# Fitting a nanobody to the strands of a DUF2158 protein

How does a binder grip a surface where greasy side chains sit right beside polar backbone groups and charged residues? Covering the greasy parts releases water, but covering a polar group without offering it a partner carries a cost. That was the problem posed by this site, built mostly from strands, on a DUF2158 domain-containing protein from Pseudomonadota.

The target sequence: MDLKPGDIVMLKSGGQAMTVAEAGEDSAVCLWMGEEGDLFRETLPLAVLDSIAVEVDDEDDNDDLDEDEQTKVA

The starting binder, a nanobody: QVKLEESGGGLVQAGGSLRLSCAASGSISSSFLMGWFRQAPGKEREFVADITWSGGNTYYADSVKGRFTIYRDNYKNTVYLQMNSLKPEDTAVYYCNALHPFEAKAYWGQGTQVTVSS

Backbone model:
Amino acid sequence: MDLKPGDIVMLKSGGQAMTVAEAGEDSAVCLWMGEEGDLFRETLPLAVLDSIAVEVDDEDDNDDLDEDEQTKVA
Amino acid sequence: QVKLEESGGGLVQAGGSLRLSCAASGSISSSFLMGWFRQAPGKEREFVADITWSGGNTYYADSVKGRFTIYRDNYKNTVYLQMNSLKPEDTAVYYCNALHPFEAKAYWGQGTQVTVSS
């Protein structure tokens, strides 16, 4: 799994999506909002995460932010 | 659907300030996690700050903590990033981002250029 800041992940056990703030070799700093509007931050092992493509058509993934966003839109 | 539009970027001298705006149009949900990322030429995209839409709770990258403030105006559907004590290393394109946690969908703006001269 190769995560970048701004990617979306979720726990393999399910739950809401989280934003990656930082990605390390074996872990990522993940941010999410709780039910009451609280902001949570945890460093989670990659082994418990599934990545979700920001865009389903990332065939041309040059890590280009502007174009398809990378992983941004569309 | 949501569209995000950034504004407020520009050229500023080191030590100066700018305020970025991210106007959201479309169906805004109280469940959104809103924020800013930035990317300088030849560098990896970097997290800057996040804010929860409903609670107004914030989190900042260490590199900007104490200098940048994120806040929102729910009436205007706009998130702001107040950037103070700017440094040349803050030079980047700044992108607004919104995550809908249950649709597992992120929205991105087109970016606004911030250039800090020494």

Every structure and outcome here was predicted by computer, and none was measured in an assay. Residues are numbered sequentially along each chain, without an antibody numbering scheme.

In the starting model, the binder's CDR1 and CDR2 loops lay over the target's Leu31, Trp32, Met33 and Leu39. CDR3 covered target Ile8 and the stretch from Gln16 to Thr19, while the framework rested on target Pro5, Gly6, Thr19, Ala21 and Leu31. Each trial made one or more swaps in the best design so far, the incumbent, and was judged against it.

## CDR2 and its neighbours around the target's Leu31 and Met33

Trial 1 changed binder Thr52 to Phe, and predicted binding was weaker. The threonine had nestled against the target's Met33, Gly37 and Leu39, with a hydrogen bond to the Gly37 backbone. With phenylalanine, the complex could not be modelled reliably, so there were no trustworthy new contacts to compare. A large ring with no hydrogen-bonding group may simply have suited this spot poorly.

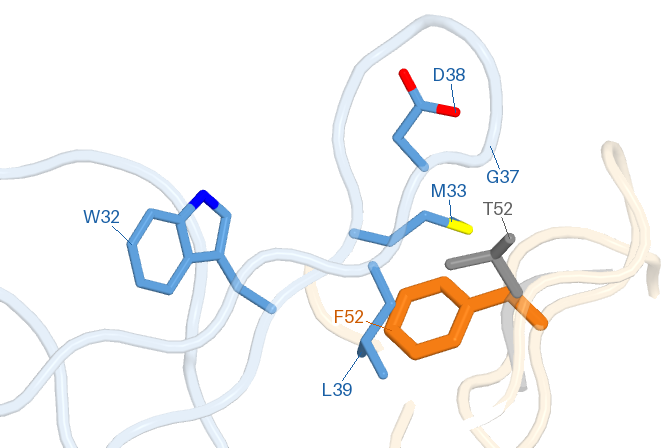
Thr52 to Phe beside target Met33, Gly37 and Leu39, with the old side chain in gray, the new one in orange and the target's residues in blue. Throughout, dashed lines are the polar contacts of just the one model drawn; the description keeps to bonds found in a majority of the models.

Trial 2 paired binder Asp50 to Ser with Pro101 to Gln. Predicted binding was stronger, and this design became the incumbent. In CDR2, the aspartate had pressed against target Leu31, whereas serine only grazed Leu31 and Leu39. In CDR3, glutamine kept proline's contact with target Gln16 and its backbone hydrogen bond to Ala17. It also reached target Trp32 and Met33, hydrogen bonding to the Met33 backbone. Removing a charge from a greasy surface and adding a polar anchor were both plausible benefits, but this trial could not divide the credit.

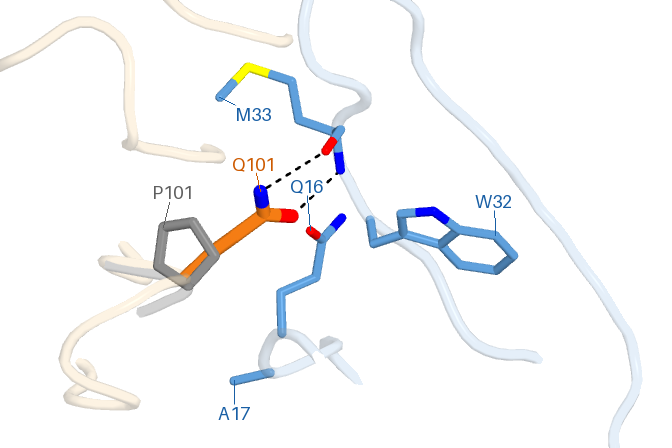
Pro101 to Gln, shown with target Gln16, Ala17, Trp32 and Met33.

In trial 3, binder Ser50 to Tyr left predicted binding about the same, so serine stayed. Tyrosine leaned on the target's Thr19 and Leu31 and hydrogen bonded to Thr19, and binder Tyr59 gained a hydrogen bond to target Arg41. However, binder Leu99 lost its own contact with Thr19. There was evidently room for a ring, but the gains and the loss may have cancelled.

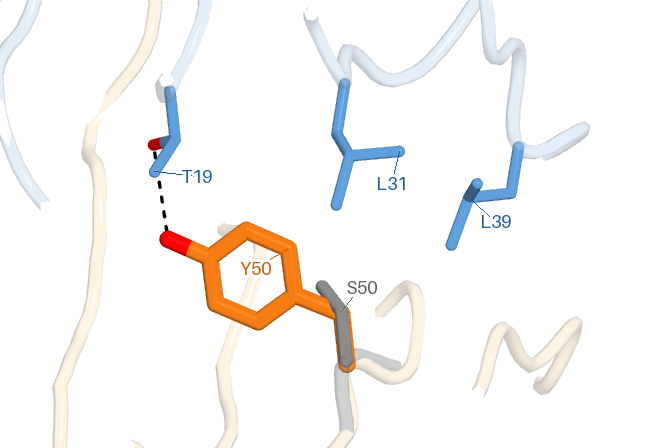
Ser50 to Tyr, shown with target Thr19, Leu31 and Leu39.

Trial 4 took binder Phe32 to Met, in CDR1. This strengthened predicted binding and was carried forward. Both side chains only brushed the target's Met33, so the contacts did not explain the gain. The more flexible methionine might have helped the loop settle, but that was conjecture.

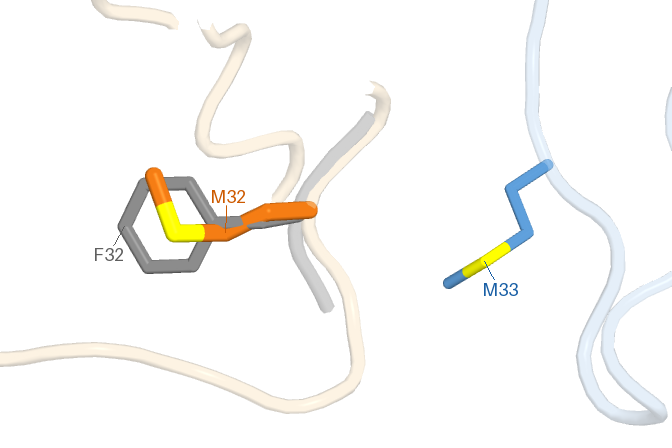
Phe32 to Met, shown with target Met33.

Trial 5 swapped binder Gln101 to Ile, and predicted binding was far weaker. Isoleucine still touched the target's Gln16 and Met33, and its backbone hydrogen bonded to Ala17. Gone were the contact with target Trp32 and the hydrogen bond to the Met33 backbone, and binder Glu44 also slipped off target Pro5. The inference was that glutamine's reach and polar tip mattered here, and a shorter, branched hydrocarbon could supply neither.

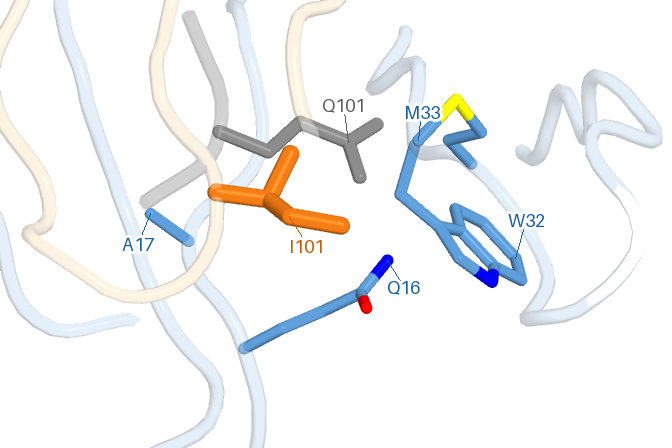
Gln101 to Ile, shown with target Gln16, Ala17, Trp32 and Met33.

Trial 6 returned binder Ser50 to Asp, which weakened predicted binding. The aspartate again lay against target Leu31, which serine had hardly reached. A carboxylate gives up water reluctantly, and leucine offers nothing in return, so the closer contact probably came at a cost. Because this swap was made alone, it suggested that serine had contributed to the gain in trial 2.

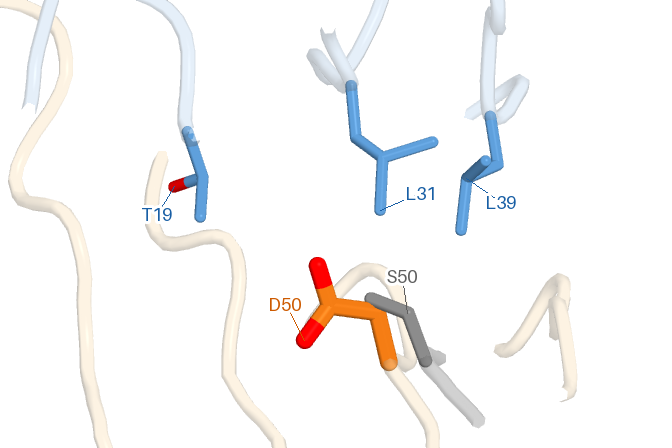
Ser50 to Asp, shown with target Thr19, Leu31 and Leu39.

With trial 7, binder Thr52 to Ile, predicted binding became much weaker. Isoleucine kept threonine's contacts with the target's Met33, Gly37 and Leu39 and added Asp38, but it could not make the hydrogen bond to the Gly37 backbone. Binder Asn57 moved its hydrogen bond from that backbone to the backbone of target Leu39. Binder Tyr59 lost touch with Leu39, and binder Gln101 with target Gln16. Both side chains branch close to the backbone, so the missing hydroxyl was a likely culprit, though added bulk may have contributed.

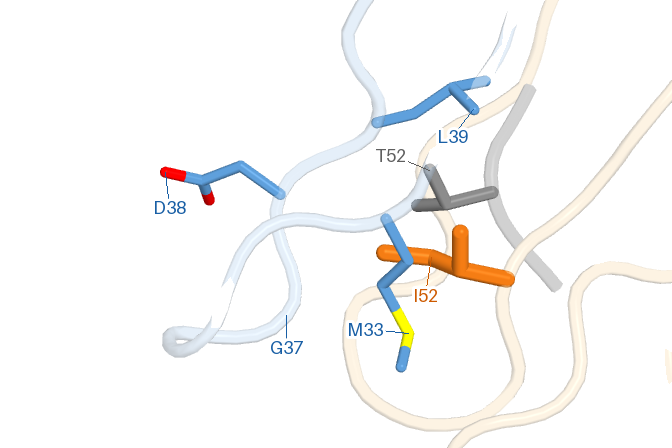
Thr52 to Ile, shown with target Met33, Gly37, Asp38 and Leu39.

Trial 8 changed binder Leu33 to Phe, in CDR1, and the result was weaker predicted binding. Leucine had rested on the target's Leu31 and Trp32, and the ring spread further, to Thr19 and Leu39. Meanwhile, binder Glu44 came away from target Pro5, binder Leu99 from target Thr19, and binder Gln101 from target Gln16. The larger side chain seemed to have won its contacts by unseating other parts of the interface.

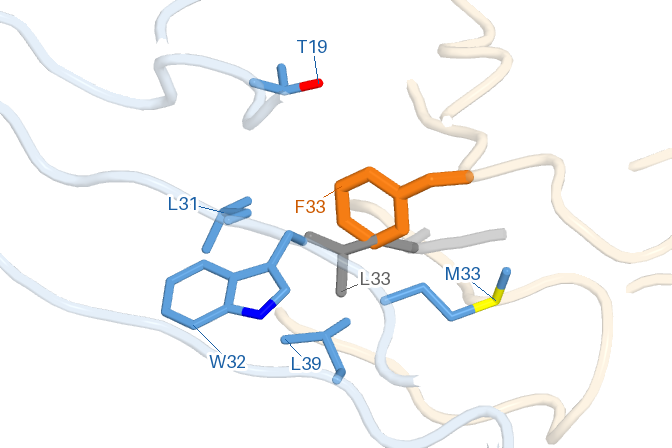
Leu33 to Phe, shown with target Thr19, Leu31, Trp32, Met33 and Leu39.

## The rim of the interface and the adjoining CDR2 surface

Predicted binding was weaker in trial 9, which swapped binder Glu103 to Gly in CDR3. Neither residue held a lasting contact with the target. Nearby, binder Gln101 traded its packing against target Gln16 for a hydrogen bond to it. That offered little explanation, although glycine may have loosened the loop and made it costlier to hold in place.

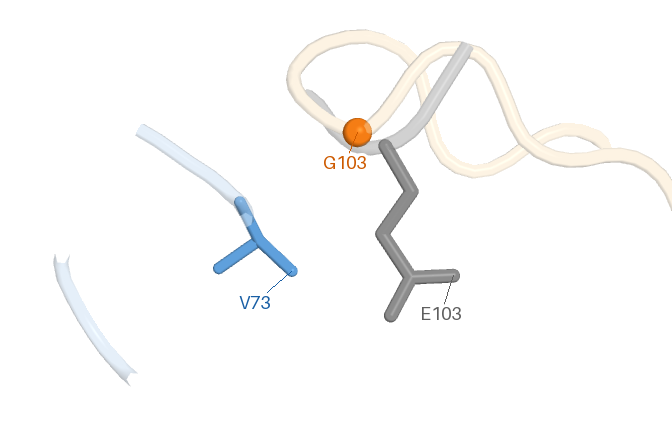
Glu103 to Gly, shown with target Val73, with the old binder overlaid on the new pose.

Trial 10 combined binder Gly55 to Asp with Tyr107 to Leu, and predicted binding weakened. In CDR2, glycine had just skimmed target Gly37. Aspartate sat against it, bringing a negative charge close to the target's Asp38. Position 107, in CDR3, had no persistent contact with the target before or after. Repulsion between the aspartates was a reasonable suspect, but neither swap was tried alone.

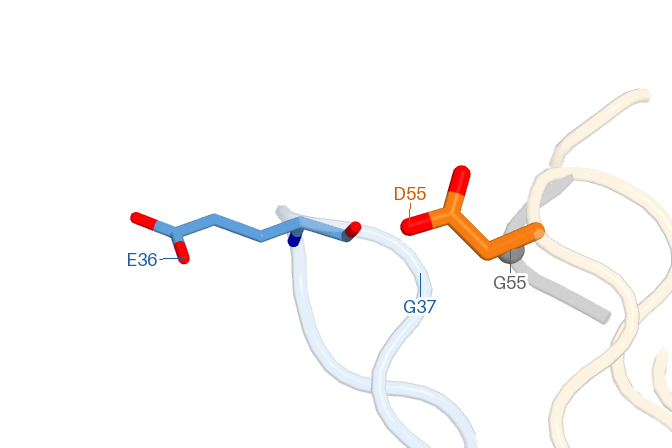
Gly55 to Asp, shown with target Glu36 and Gly37.

Trial 11 made the CDR3 swaps Glu103 to Arg and Lys105 to Arg. Predicted binding was essentially unchanged, and the incumbent stood. Binder position 103 still had no stable partner. Binder Lys105 had lightly touched target Ile8, while Arg105 formed a salt bridge with Asp61 in the target's acidic tail. Such pairs compete with water when exposed, which may be why the two swaps brought no net gain.

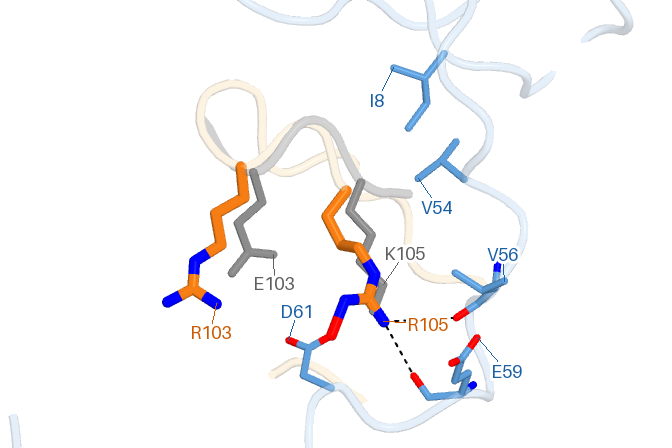
Lys105 to Arg and Glu103 to Arg, shown with target Ile8, Val54, Val56, Glu59 and Asp61, with the old binder overlaid on the new pose.

Trial 12 put binder Ser50 to Val together with Gly55 to Pro, giving weaker predicted binding. Both made firmer contact than their predecessors, valine with the target's Leu31 and Leu39 and proline with its Gly37. Yet binder Asn57 lost its hydrogen bond to the Gly37 backbone, and binder Tyr59 left Leu39. Proline may have distorted a turn that relied on glycine's freedom, although valine could not be cleared of blame.

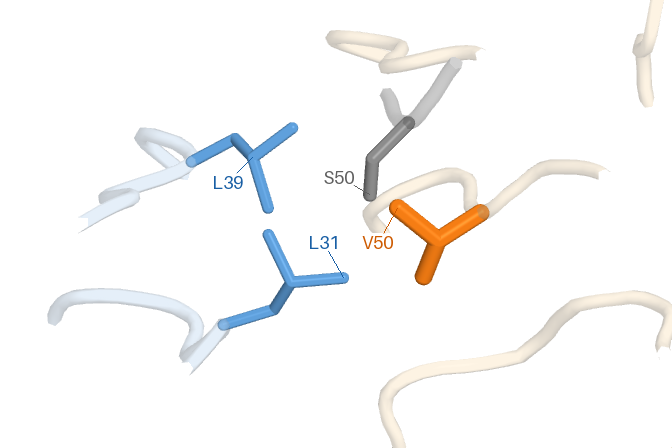
Ser50 to Val, shown with target Leu31 and Leu39.

## The strand face and the backbone around the target's Gly37

Trial 13 swapped binder Leu33 to Asn, and predicted binding was far weaker. Where leucine had sat firmly on the target's Leu31 and Trp32, asparagine made only glancing contact with those residues and with Met33 and Leu39. Binder Glu44 also lost target Pro5. A small polar amide was presumably a poor cover for this greasy patch. Together with the phenylalanine trial, this suggested that both size and hydrophobicity mattered.

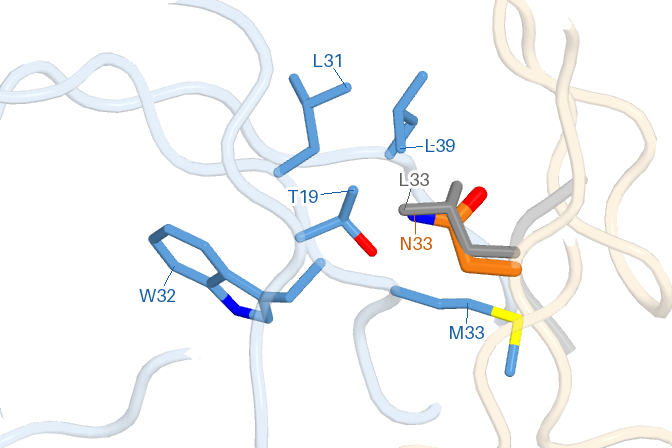
Leu33 to Asn, shown with target Thr19, Leu31, Trp32, Met33 and Leu39.

Trial 14 changed binder Thr52 to Asn. Predicted binding was stronger, making this the new incumbent. Asparagine kept the contact with target Met33 and the hydrogen bond to the Gly37 backbone, while giving up threonine's packing on Gly37 and Leu39. Binder Leu33 now reached Met33, and binder Asn57 settled against Leu39, shifting its hydrogen bond from the Gly37 backbone to that of Leu39. Binder Tyr59 lost Leu39, and binder Arg45 lost a salt bridge to target Asp7.

The Asn57 shift had also occurred with isoleucine, so it could hardly explain the gain alone. What threonine and asparagine shared was a compact polar side chain able to bond to the target's backbone. Asparagine perhaps did so while leaving its neighbours more room.

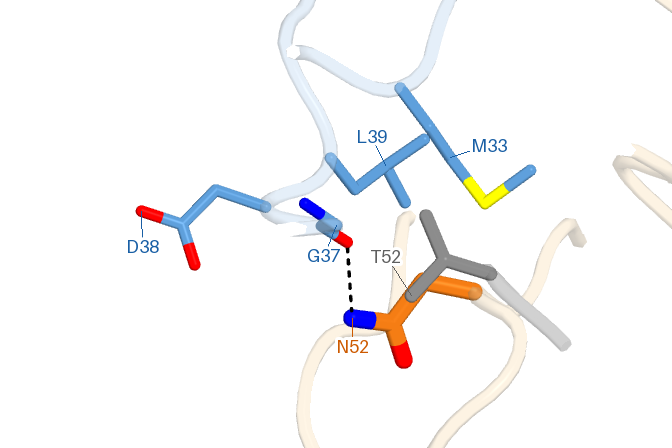
Thr52 to Asn, shown with target Met33, Gly37, Asp38 and Leu39.

In trial 15, binder Thr58 to Ala made no clear difference to predicted binding and was not kept. Either side chain only brushed target Leu39, suggesting that this CDR2 position carried little of the load.

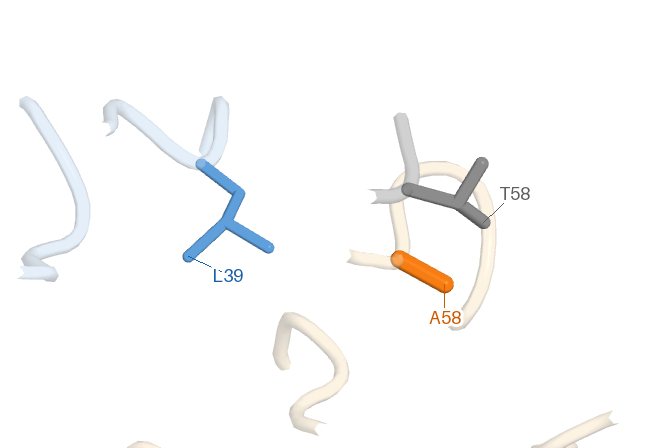
Thr58 to Ala, shown with target Leu39.

Trial 16 took binder Leu99 to Arg, in CDR3, and predicted binding was much weaker. Leucine had lain across the target's Ile8, Ala17, Met18 and Thr19. Arginine still packed against Ile8, Ala17 and Met18, and it hydrogen bonded to Thr19 and the Ala17 backbone. But binder Gln101 lost its own backbone bond to Ala17 and its contact with target Gln16, and binder Phe37 lost Thr19. The new bonds probably could not pay for putting a long, charged side chain into a largely nonpolar spot and displacing its neighbours.

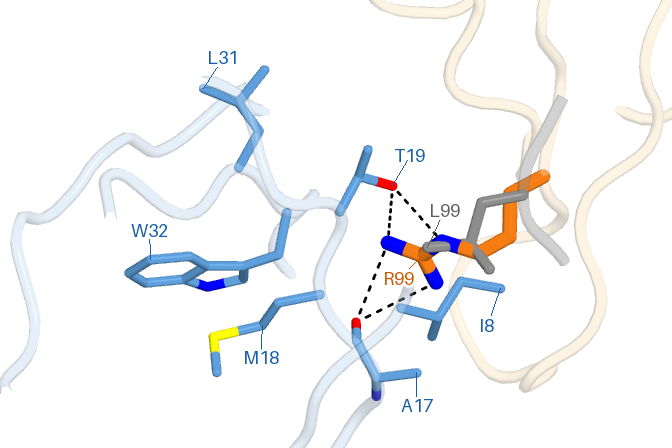
Leu99 to Arg, shown with target Ile8, Ala17, Met18, Thr19, Leu31 and Trp32.

Trial 17 changed binder Ser50 to Gly. Predicted binding held about level, and serine was retained. Glycine kept a faint contact with target Leu39 and lost the one with Leu31. Since serine, tyrosine and glycine all fared alike, avoiding aspartate's charge seemed more important here than filling the space.

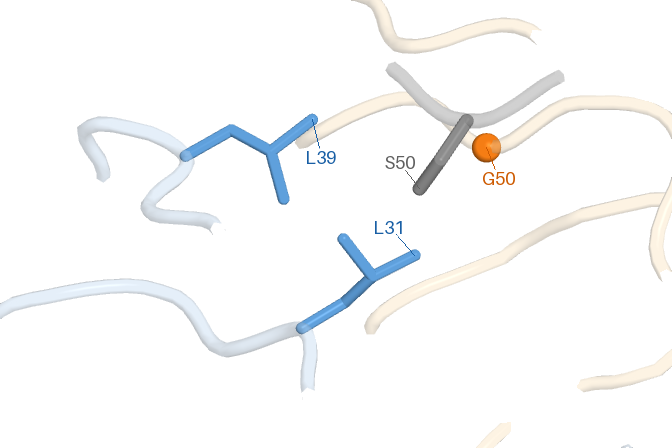
Ser50 to Gly, shown with target Leu31 and Leu39.

## The whole interface

The best design was the one from trial 14, carrying Phe32 to Met, Asp50 to Ser, Thr52 to Asn and Pro101 to Gln. Its predicted binding was far stronger than that of the starting nanobody, and its interface was modelled with confidence.

The final sequence: QVKLEESGGGLVQAGGSLRLSCAASGSISSSMLMGWFRQAPGKEREFVASINWSGGNTYYADSVKGRFTIYRDNYKNTVYLQMNSLKPEDTAVYYCNALHQFEAKAYWGQGTQVTVSS

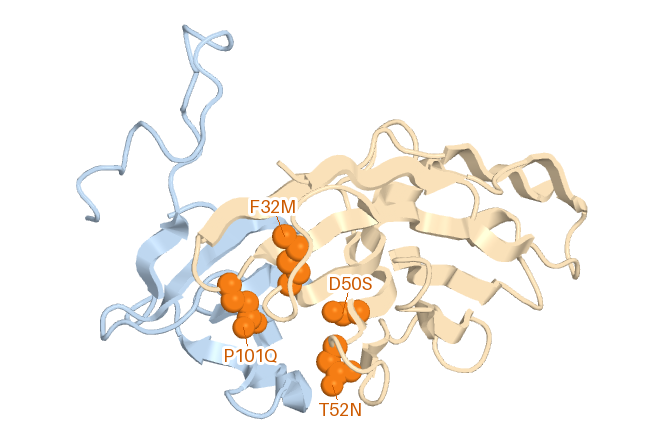
The whole final complex, with the target in pale blue, the binder in pale orange and the side chains that differ from the start as orange spheres.

So what did this target want? The predictions favored medium-sized hydrophobic side chains on its greasy patches: binder Leu33 over target Leu31, Trp32, Met33 and Leu39, and binder Leu99 over target Ile8 and Ala17 to Thr19. Beside these, they favored neutral polar side chains that could reach the target's backbone, with binder Asn52 bonding to Gly37 and binder Gln101 to Met33. Binder position 50 accepted uncharged residues of very different sizes, and methionine was preferred to phenylalanine at 32 for reasons that remained unclear. The binder's Phe37, Arg45, Phe47, Asn57, Tyr59, Phe102 and Trp108 also supported the interface, but were never varied.

The predictions argued against aspartate at binder position 50, arginine at 99, a ring or a small amide at 33, and purely hydrophobic replacements at 52 or 101. More tentatively, they favored keeping glycine at 55 and avoiding it at 103. Throughout, extra contacts were a poor guide unless the side chain matched the local chemistry and let the rest of the interface stay seated.